# Nanobody replacements against an Oscillospiraceae HTH cro/C1-type protein

The target is an HTH cro/C1-type domain-containing protein from Oscillospiraceae, possibly just one domain of it.

Target sequence: MKKEIRIPAYKRIWCKIRYYQQLNDITNETLAKYLNISVRTLSTYDKDAKNLTLGSIDGFLYNTGLSLEQLNTL

Starting nanobody, numbered sequentially along the chain: QVQLQESGGGLVQAGGSLRLSCAASGNISNILAMGWYRQAPGKERELVASILGRIDTNYADSVKGRFTISRDNAKNTVYLQMNSLKPEDTAVYYCAANDWRRLRPRLTRASDAAYWGQGTQVTVSS

The two are predicted to dock like this:
């Protein structure tokens, strides 16, 4: 079965997280803390974010004060 | 649509401490960052301390180690604990908040603030 070409949801979310980081001059160390992951894992997600968990996303939203809707509108 | 109300200013001797509070009301879901600026007579308004989200704090070099910003999101209130006060800390202190819909939610320059409090005078005597 052929798949349609699309941007996976986890990639879209990861790109928004990185965009937020750039907008606010957040270090990789601080971003990793928000997500409760290692700095090395950030590089892994840059290549492929399929293992980005909802738990990590929730931590990021909690620490930034963003809603998921606000993150998606960045 | 966002109102900011400062309290806690006053007169204190050098070496003393004060705690400023700022309560936010109104459309507070638009706020991601809050902070404190100050303006001494004849000077431009300058950032003192800011907090983005829950834990990302920033301080002016002149106050590092003496001032602490904190935030109680349940009360929509930001605090500035000012210790080891010096006469040069004398200024009107202003609470400020961003609007998240801006490209840069972090507070650094005065132009980054969308909302301001009325100001509270802090005077440090020698």
């Amino acid at each position: 079965m052929k798949k349609e070409i699309r941007i996976p949801a986890y990639k879209r979310i990861w790109c928004k997280i990185r965009y937020y980081q750039q907008l606010n001059d957040i270090t990789n160390e601080t971003l990793a803390k928000y997500l409760n992951i290692s700095v090395r894992t950030l590089s892994t997600y840059d290549k492929d974010a399929k293992n980005l968990t909802l738990g990590s996303i929730d931590g990021f939203l909690y620490n930034t004060g963003l809603s998921l809707e606000q993150l998606n509108t960045l | 649509q966002v109102q900011l109300q400062e309290s806690g200013g006053g007169l204190v001797q050098a070496g003393g401490s004060l705690r400023l509070s700022c309560a936010a009301s109104g459309n507070i879901s638009n706020i991601l960052a809050m902070g404190w600026y100050r303006q001494a007579p004849g000077k431009e308004r300058e950032l003192v301390a800011s907090i983005l989200g829950r834990i990302d704090t920033n301080y002016a070099d002149s106050v590092k180690g003496r001032f602490t910003i904190s935030r109680d999101n349940a009360k929509n209130t930001v605090y500035l604990q000012m210790n080891s006060l010096k006469p040069e800390d004398t200024a009107v202190y202003y609470c400020a908040a961003n609007d998240w819909r801006r490209l840069r939610p972090r507070l650094t320059r005065a132009s980054d603030a969308a909302y301001w409090g009325q100001g509270t005078q802090v005077t440090v005597s020698s």

All structures and effects described here come from computation, and none has been measured in an experiment.

## Candidate 1: L32M, R54N, R104Q

The first parent is the starting nanobody, which has no reliable placement on the target, so its residues have no known partners. This candidate puts a flexible methionine in CDR1 and trades arginines in CDR2 and CDR3 for neutral amides.

Predicted binding is weaker. The placement remains uncertain, and no contact explains the drop.

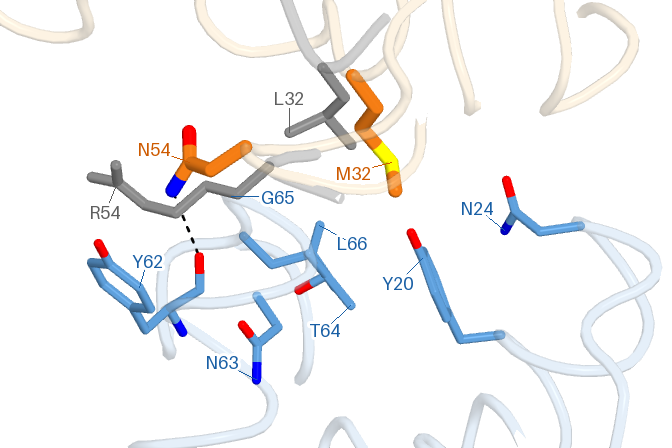
R54N and L32M with target Tyr20, Asn24 and Tyr62 through Leu66, showing old side chains in gray, new ones in orange and target residues in blue. Here and below, any dashes link polar atoms that lie close in one sampled model; the text goes by what most predictions agree on, which may be fewer bonds.

## Candidate 2: D56S

The binder's Asp56, in CDR2, has no established contact. Serine shortens the side chain and removes its negative charge while keeping it polar.

The candidate comes out behind in the prediction. With neither version docking convincingly, it is unclear whether charge or length matters.

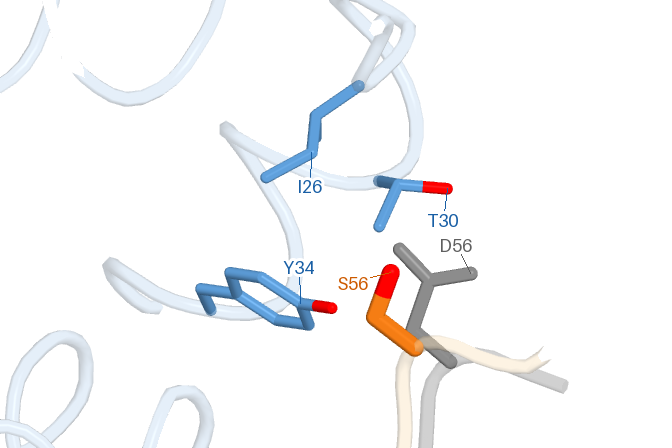
D56S with target Ile26, Thr30 and Tyr34.

## Candidate 3: R54T

The binder's Arg54 in CDR2, also without a known partner, becomes a short, branched, uncharged threonine.

This single replacement weakens predicted binding, and the pose stays unresolved. Arginine's reach or charge may be useful here, which would also fit the result of candidate 1.

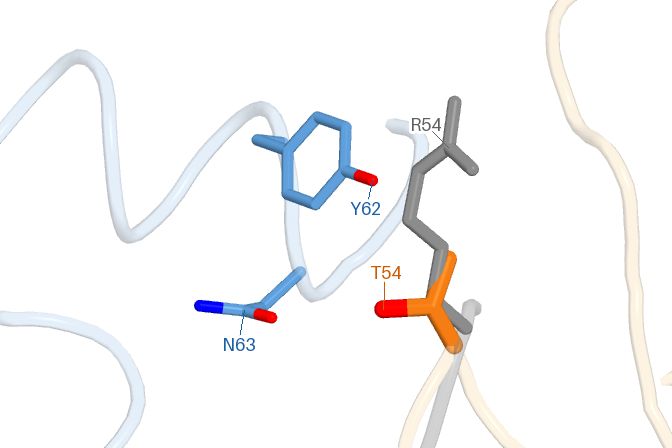
R54T with target Tyr62 and Asn63.

## Candidate 4: W100Y

In the binder's CDR3, Trp100 gives way to tyrosine, a smaller aromatic residue with a hydroxyl group. What the tryptophan touches cannot be read from the parent.

The prediction is essentially unchanged, and the parent stays. Since neither design has a dependable pose, the tie says little about which ring an interface would prefer.

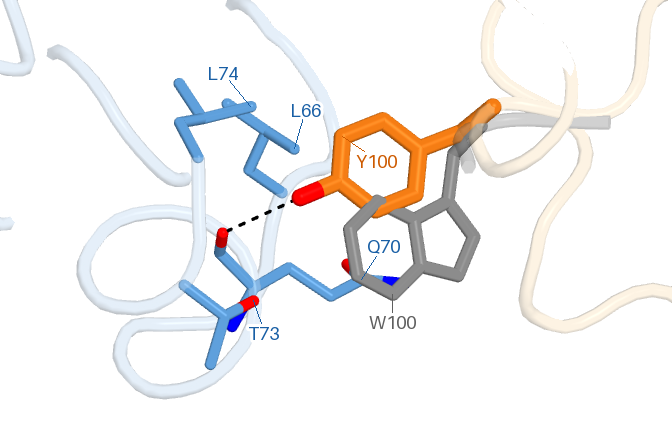
W100Y with target Leu66, Gln70, Thr73 and Leu74.

## Candidate 5: L52F, G53F, I55V

These replacements all fall in CDR2, where the parent has no defined contacts. Neighboring positions gain phenyl rings, one at the expense of a flexible glycine, and Ile55 is trimmed to valine.

The candidate falls behind the parent in the prediction and finds no clear way to dock. Added bulk could strain the loop, but the effects of the replacements cannot be separated.

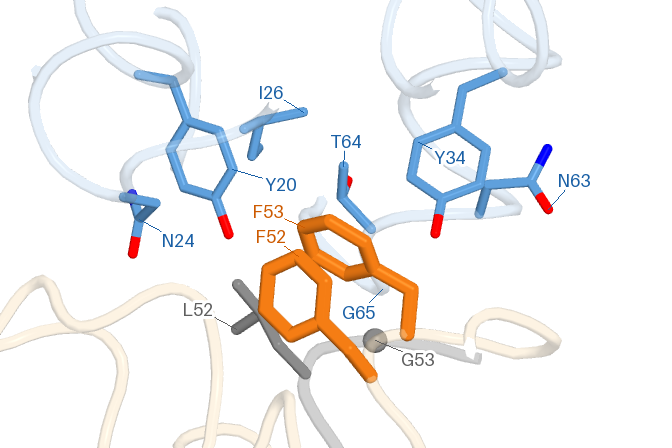
G53F and L52F with target Tyr20, Asn24, Ile26, Tyr34 and Asn63 through Gly65.

## Candidate 6: I55S, L103Y, R106K

The binder's Ile55 in CDR2 becomes a small, polar serine. In CDR3, Leu103 becomes aromatic and Arg106 becomes lysine, keeping its charge. None of the old residues has an assigned partner.

Together they give weaker predicted binding. No trustworthy interface emerges to show why.

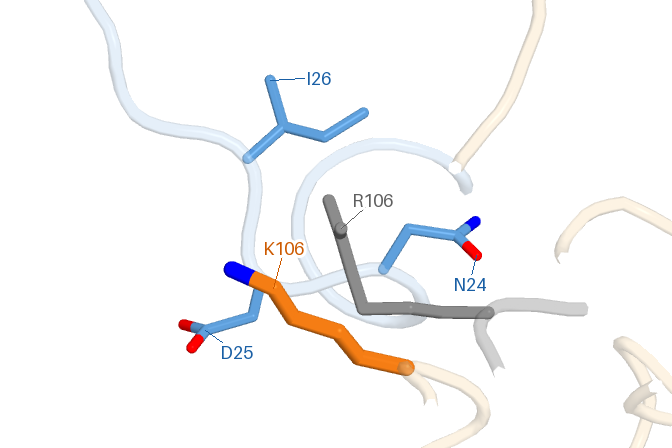
R106K with target Asn24, Asp25 and Ile26.

## Candidate 7: G53N, R104H, R106F

Asparagine takes the place of the binder's Gly53 in CDR2, while Arg104 and Arg106 in CDR3 become histidine and phenylalanine. The old residues' contacts are again unknown.

In the prediction, this combination comes out behind. It strips CDR3 of positive charge and hydrogen-bond donors, but with the placement still uncertain, that is only a possible cause.

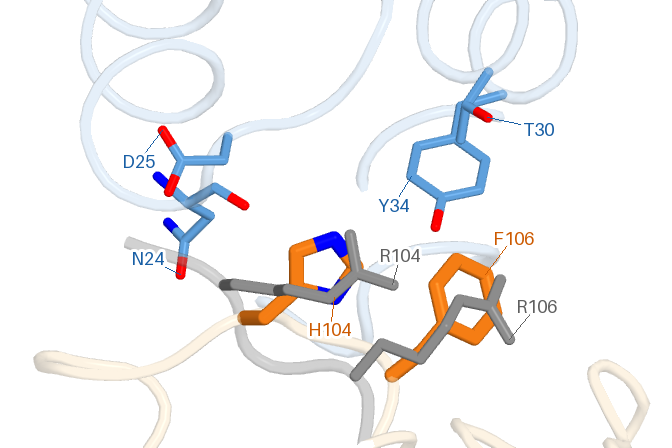
R106F and R104H with target Asn24, Asp25, Thr30 and Tyr34, with the old binder overlaid on the new pose.

## Candidate 8: L52D, D56S, L103Q

The binder's Leu52 in CDR2 and Leu103 in CDR3 turn polar, and the serine at position 56 returns. The parent offers no reliable contacts for any of them.

Predicted binding weakens, with no settled pose. D56S is already unfavorable alone, so the decline cannot be pinned on losing the leucines.

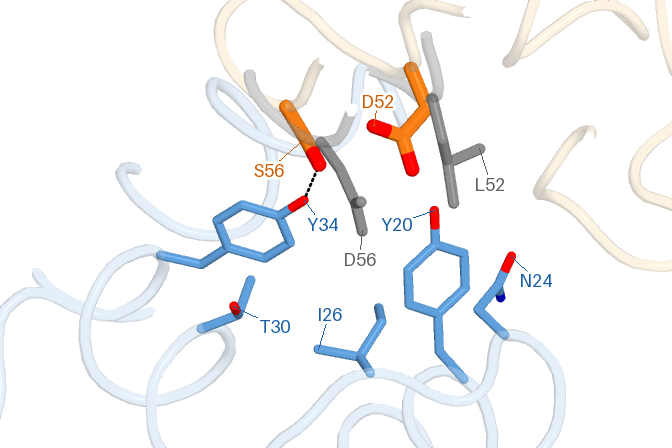
L52D and D56S with target Tyr20, Asn24, Ile26, Thr30 and Tyr34.

## Candidate 9: R106N

The binder's Arg106 in CDR3, whose partners are undefined, becomes asparagine. The side chain can still form hydrogen bonds but is shorter and neutral.

The candidate trails the parent in the prediction and remains poorly placed. Lysine and phenylalanine here also belong to unfavorable candidates, so the position may favor arginine specifically, though only asparagine is tested alone.

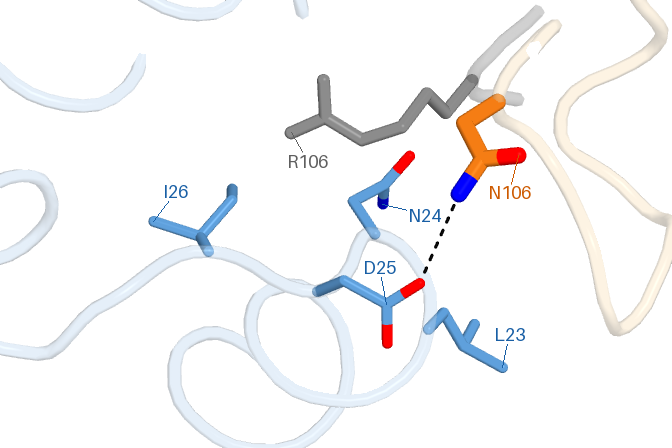
R106N with target Leu23 through Ile26.

## Candidate 10: P105V

The binder's Pro105 lies between Arg104 and Arg106 in CDR3 and has no known contact. Valine is similar in size but lacks the ring that ties proline's side chain to its backbone.

Predicted binding is stronger, and this candidate becomes the parent. A credible pose now appears, with Val105 resting against target Tyr20 and its backbone hydrogen-bonding to target Asn24, both helical residues. Proline restricts the backbone and has no amide hydrogen to donate, so replacing it plausibly lets the loop adopt a shape and bonding pattern that suit Asn24.

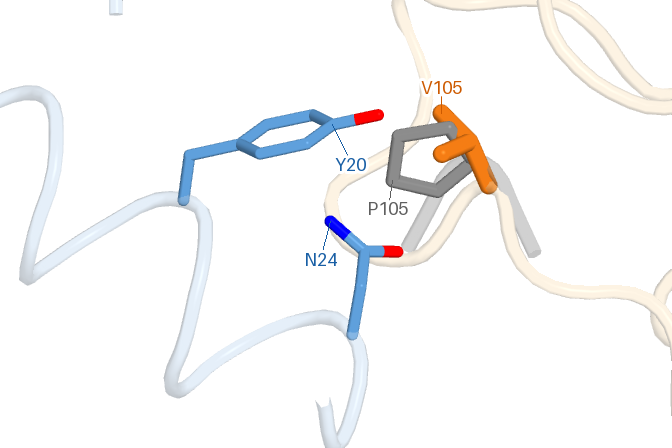
P105V with target Tyr20 and Asn24.

## Candidate 11: V105L

The binder's Val105, which touches target Tyr20 and bonds through its backbone to target Asn24, is lengthened to leucine.

The result is weaker predicted binding, so valine stays. Leu105 keeps the same contacts, and the differences appear in CDR2: the binder's Leu52 moves from target Ile26 to Asn24, and its Arg54 no longer leans on target Asn63. The larger side chain may nudge the whole nanobody into a poorer fit.

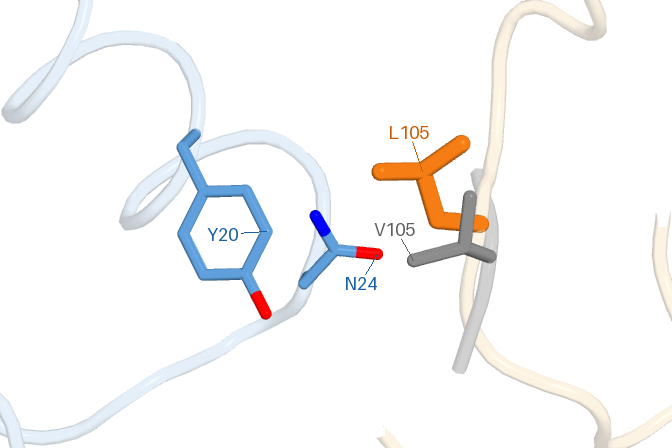
V105L with target Tyr20 and Asn24.

## Candidate 12: L32K

In the parent, CDR1's Leu32 sits against the target loop residues Gly65 and Leu66. Lysine offers a longer carbon chain ending in a charged amine.

This candidate comes out ahead in the prediction and is the new parent. Lys32 still lies along Gly65 and Leu66, and it adds hydrogen bonds to the Gly65 backbone and to target Gln70. Its stem appears to do leucine's job while its tip reaches polar groups that leucine cannot bond with. The binder's Trp100 also shifts, leaving target Thr73 and gaining Tyr20, Leu66 and Leu74, a more hydrophobic setting that may contribute.

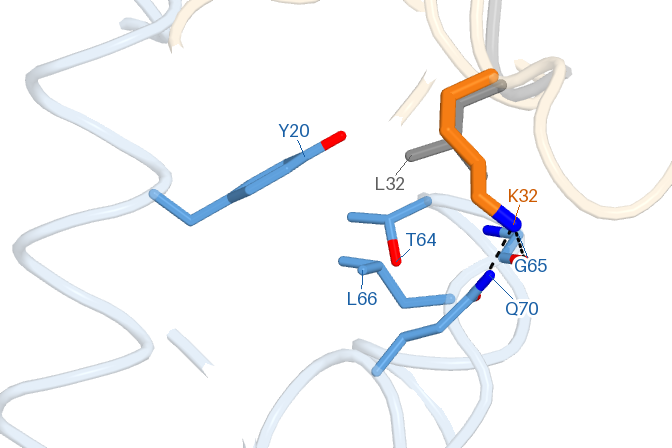
L32K with target Tyr20, Thr64 through Leu66 and Gln70.

## Candidate 13: S29Y, L52T, I55V

The backbone of the binder's Ser29, in CDR1, hydrogen-bonds to target Gln70. In CDR2, Leu52 touches target Ile26, and Ile55 lies against target Lys33 and Tyr34. The serine becomes a bulky tyrosine, and both CDR2 side chains shrink.

Predicted binding is much weaker, and the well-defined pose is lost. Tyrosine might crowd CDR1, or the shorter CDR2 residues might fall short of their partners. The combined test cannot distinguish these explanations.

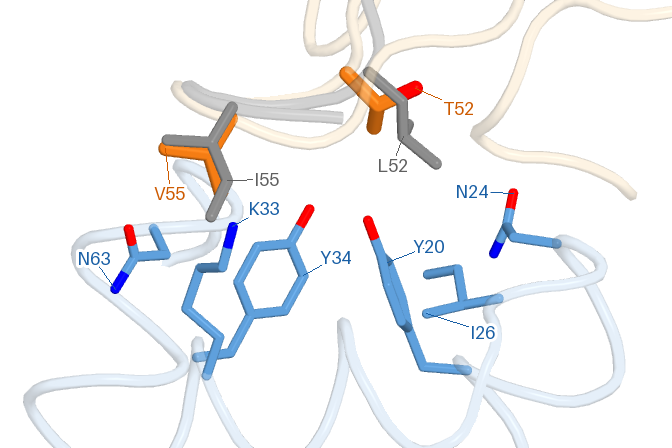
L52T and I55V with target Tyr20, Asn24, Ile26, Lys33, Tyr34 and Asn63.

## Candidate 14: K32P, L52P, D56E

Prolines replace the binder's Lys32, which engages target Gly65, Leu66 and Gln70, and its Leu52, which meets target Ile26. The binder's Asp56, resting on target Thr30, is extended to glutamate.

The candidate lands far behind in the prediction and can no longer be placed reliably. Proline cannot reproduce lysine's hydrogen bonds, and stiffening both CDR1 and CDR2 could distort them. The individual contributions remain unknown.

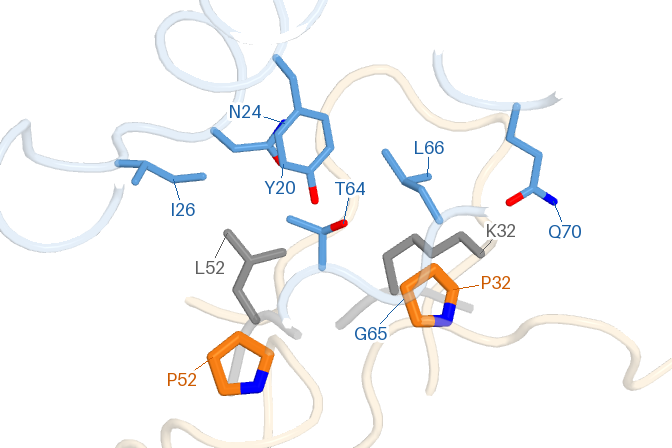
K32P and L52P with target Tyr20, Asn24, Ile26, Thr64 through Leu66 and Gln70.

## Candidate 15: I55D, R101S, L103I

The binder's Ile55, against target Lys33 and Tyr34, becomes a negatively charged aspartate. In CDR3, Arg101, which has no persistent target contact, becomes serine, and Leu103, which touches target Leu23, becomes isoleucine.

The prediction shows stronger binding, and all three replacements pass into the new parent. Asp55 forms a salt bridge with Lys33 and a hydrogen bond with Tyr34, so a carboxylate seems well matched to this face of the target helix. Ile103 keeps Leu23, reaches target Leu74 and bonds through its backbone to target Asn24. Ser101 likewise has no lasting partner.

Elsewhere, the binder's Asn30 gains a hydrogen bond to target Gln70, and its Arg106 settles against target Asp25 and bonds to that residue's backbone. The binder's Val105 loses touch with target Tyr20, which suggests that this contact is dispensable. No single replacement can be credited with the gain.

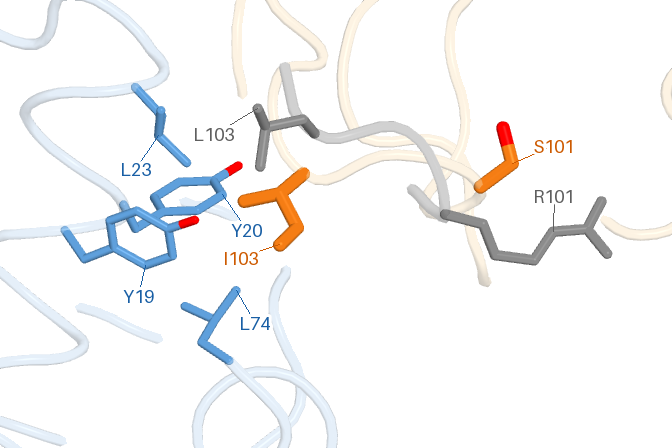
L103I and R101S with target Tyr19, Tyr20, Leu23 and Leu74.

## Candidate 16: K32L

The binder's Lys32 lies along target Gly65 and Leu66 and hydrogen-bonds to the Gly65 backbone and target Gln70. This replacement restores the original leucine.

Predicted binding is far weaker, and lysine is kept. Leu32 still touches Gly65 and Leu66, but the hydrogen bonds vanish. The disturbance spreads to CDR3, where Ile103 leaves target Leu23 and Arg106 lets go of target Asp25, while CDR2's Leu52 picks up target Asn24. Together with candidate 12, this suggests that the lysine's polar tip helps hold the whole nanobody in register.

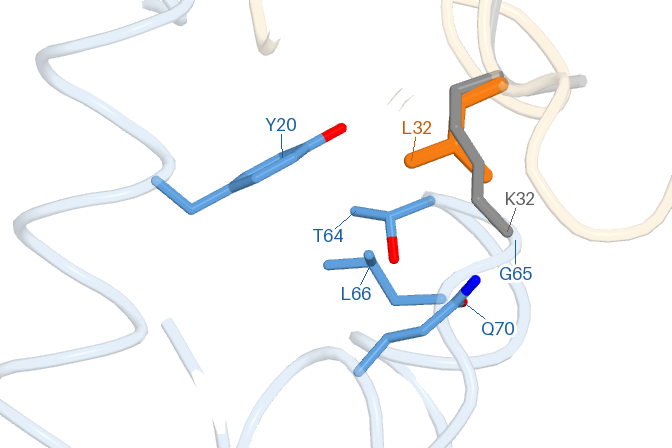
K32L with target Tyr20, Thr64 through Leu66 and Gln70.

## The final design

Candidate 15 is the best overall, carrying L32K, I55D, R101S, L103I and P105V. It comes out far ahead of the starting nanobody in the prediction, with a confidently modelled interface.

Final sequence: QVQLQESGGGLVQAGGSLRLSCAASGNISNIKAMGWYRQAPGKERELVASILGRDDTNYADSVKGRFTISRDNAKNTVYLQMNSLKPEDTAVYYCAANDWSRIRVRLTRASDAAYWGQGTQVTVSS

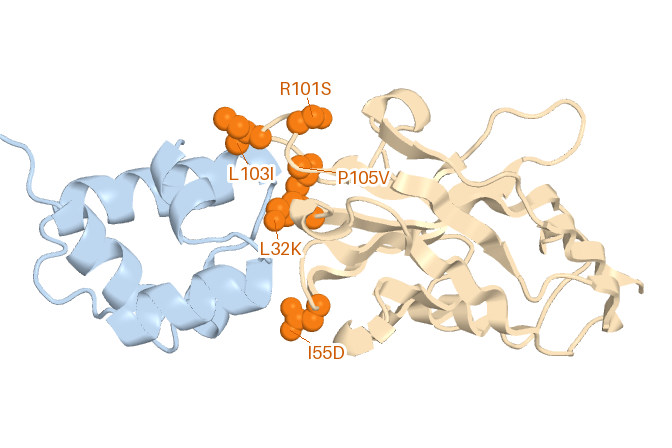
The whole final complex, with the target in pale blue, the binder in pale orange and the side chains that differ from the start as orange spheres.

## What the predictions favor for this target

In CDR1, the best-supported preference is lysine at position 32, long enough to cross target Gly65 and Leu66 and able to donate hydrogen bonds to Gly65 and Gln70. The binder's Asn30 also bonds to Gln70.

In CDR2, the model pairs a hydrophobic Leu52 with target Ile26 and an acidic Asp55 with target Lys33 and Tyr34, although neither is tested alone. The binder's long Arg54 lies along target Tyr62 and Asn63 and hydrogen-bonds to their backbone.

In CDR3, hydrophobic side chains cover the target's nonpolar surface: Trp100 meets Tyr20, Leu66 and Leu74, along with Gln70, and Ile103 meets Leu23 and Leu74. The backbone of binder residues 103, 105 and 106 bonds to target Asn24, with compact valine preferred at 105. Arginines suit the target's Leu23 to Asp25 stretch, where Arg104 forms a salt bridge with Asp25 and both it and Arg106 bond to the target backbone.

The predictions argue against leucine at binder position 32, proline or leucine at 105, and prolines placed together at 32 and 52. Short, neutral substitutes for the binder's Arg54, Asp56 and Arg106 also fare poorly, though that evidence comes from designs without a reliable pose.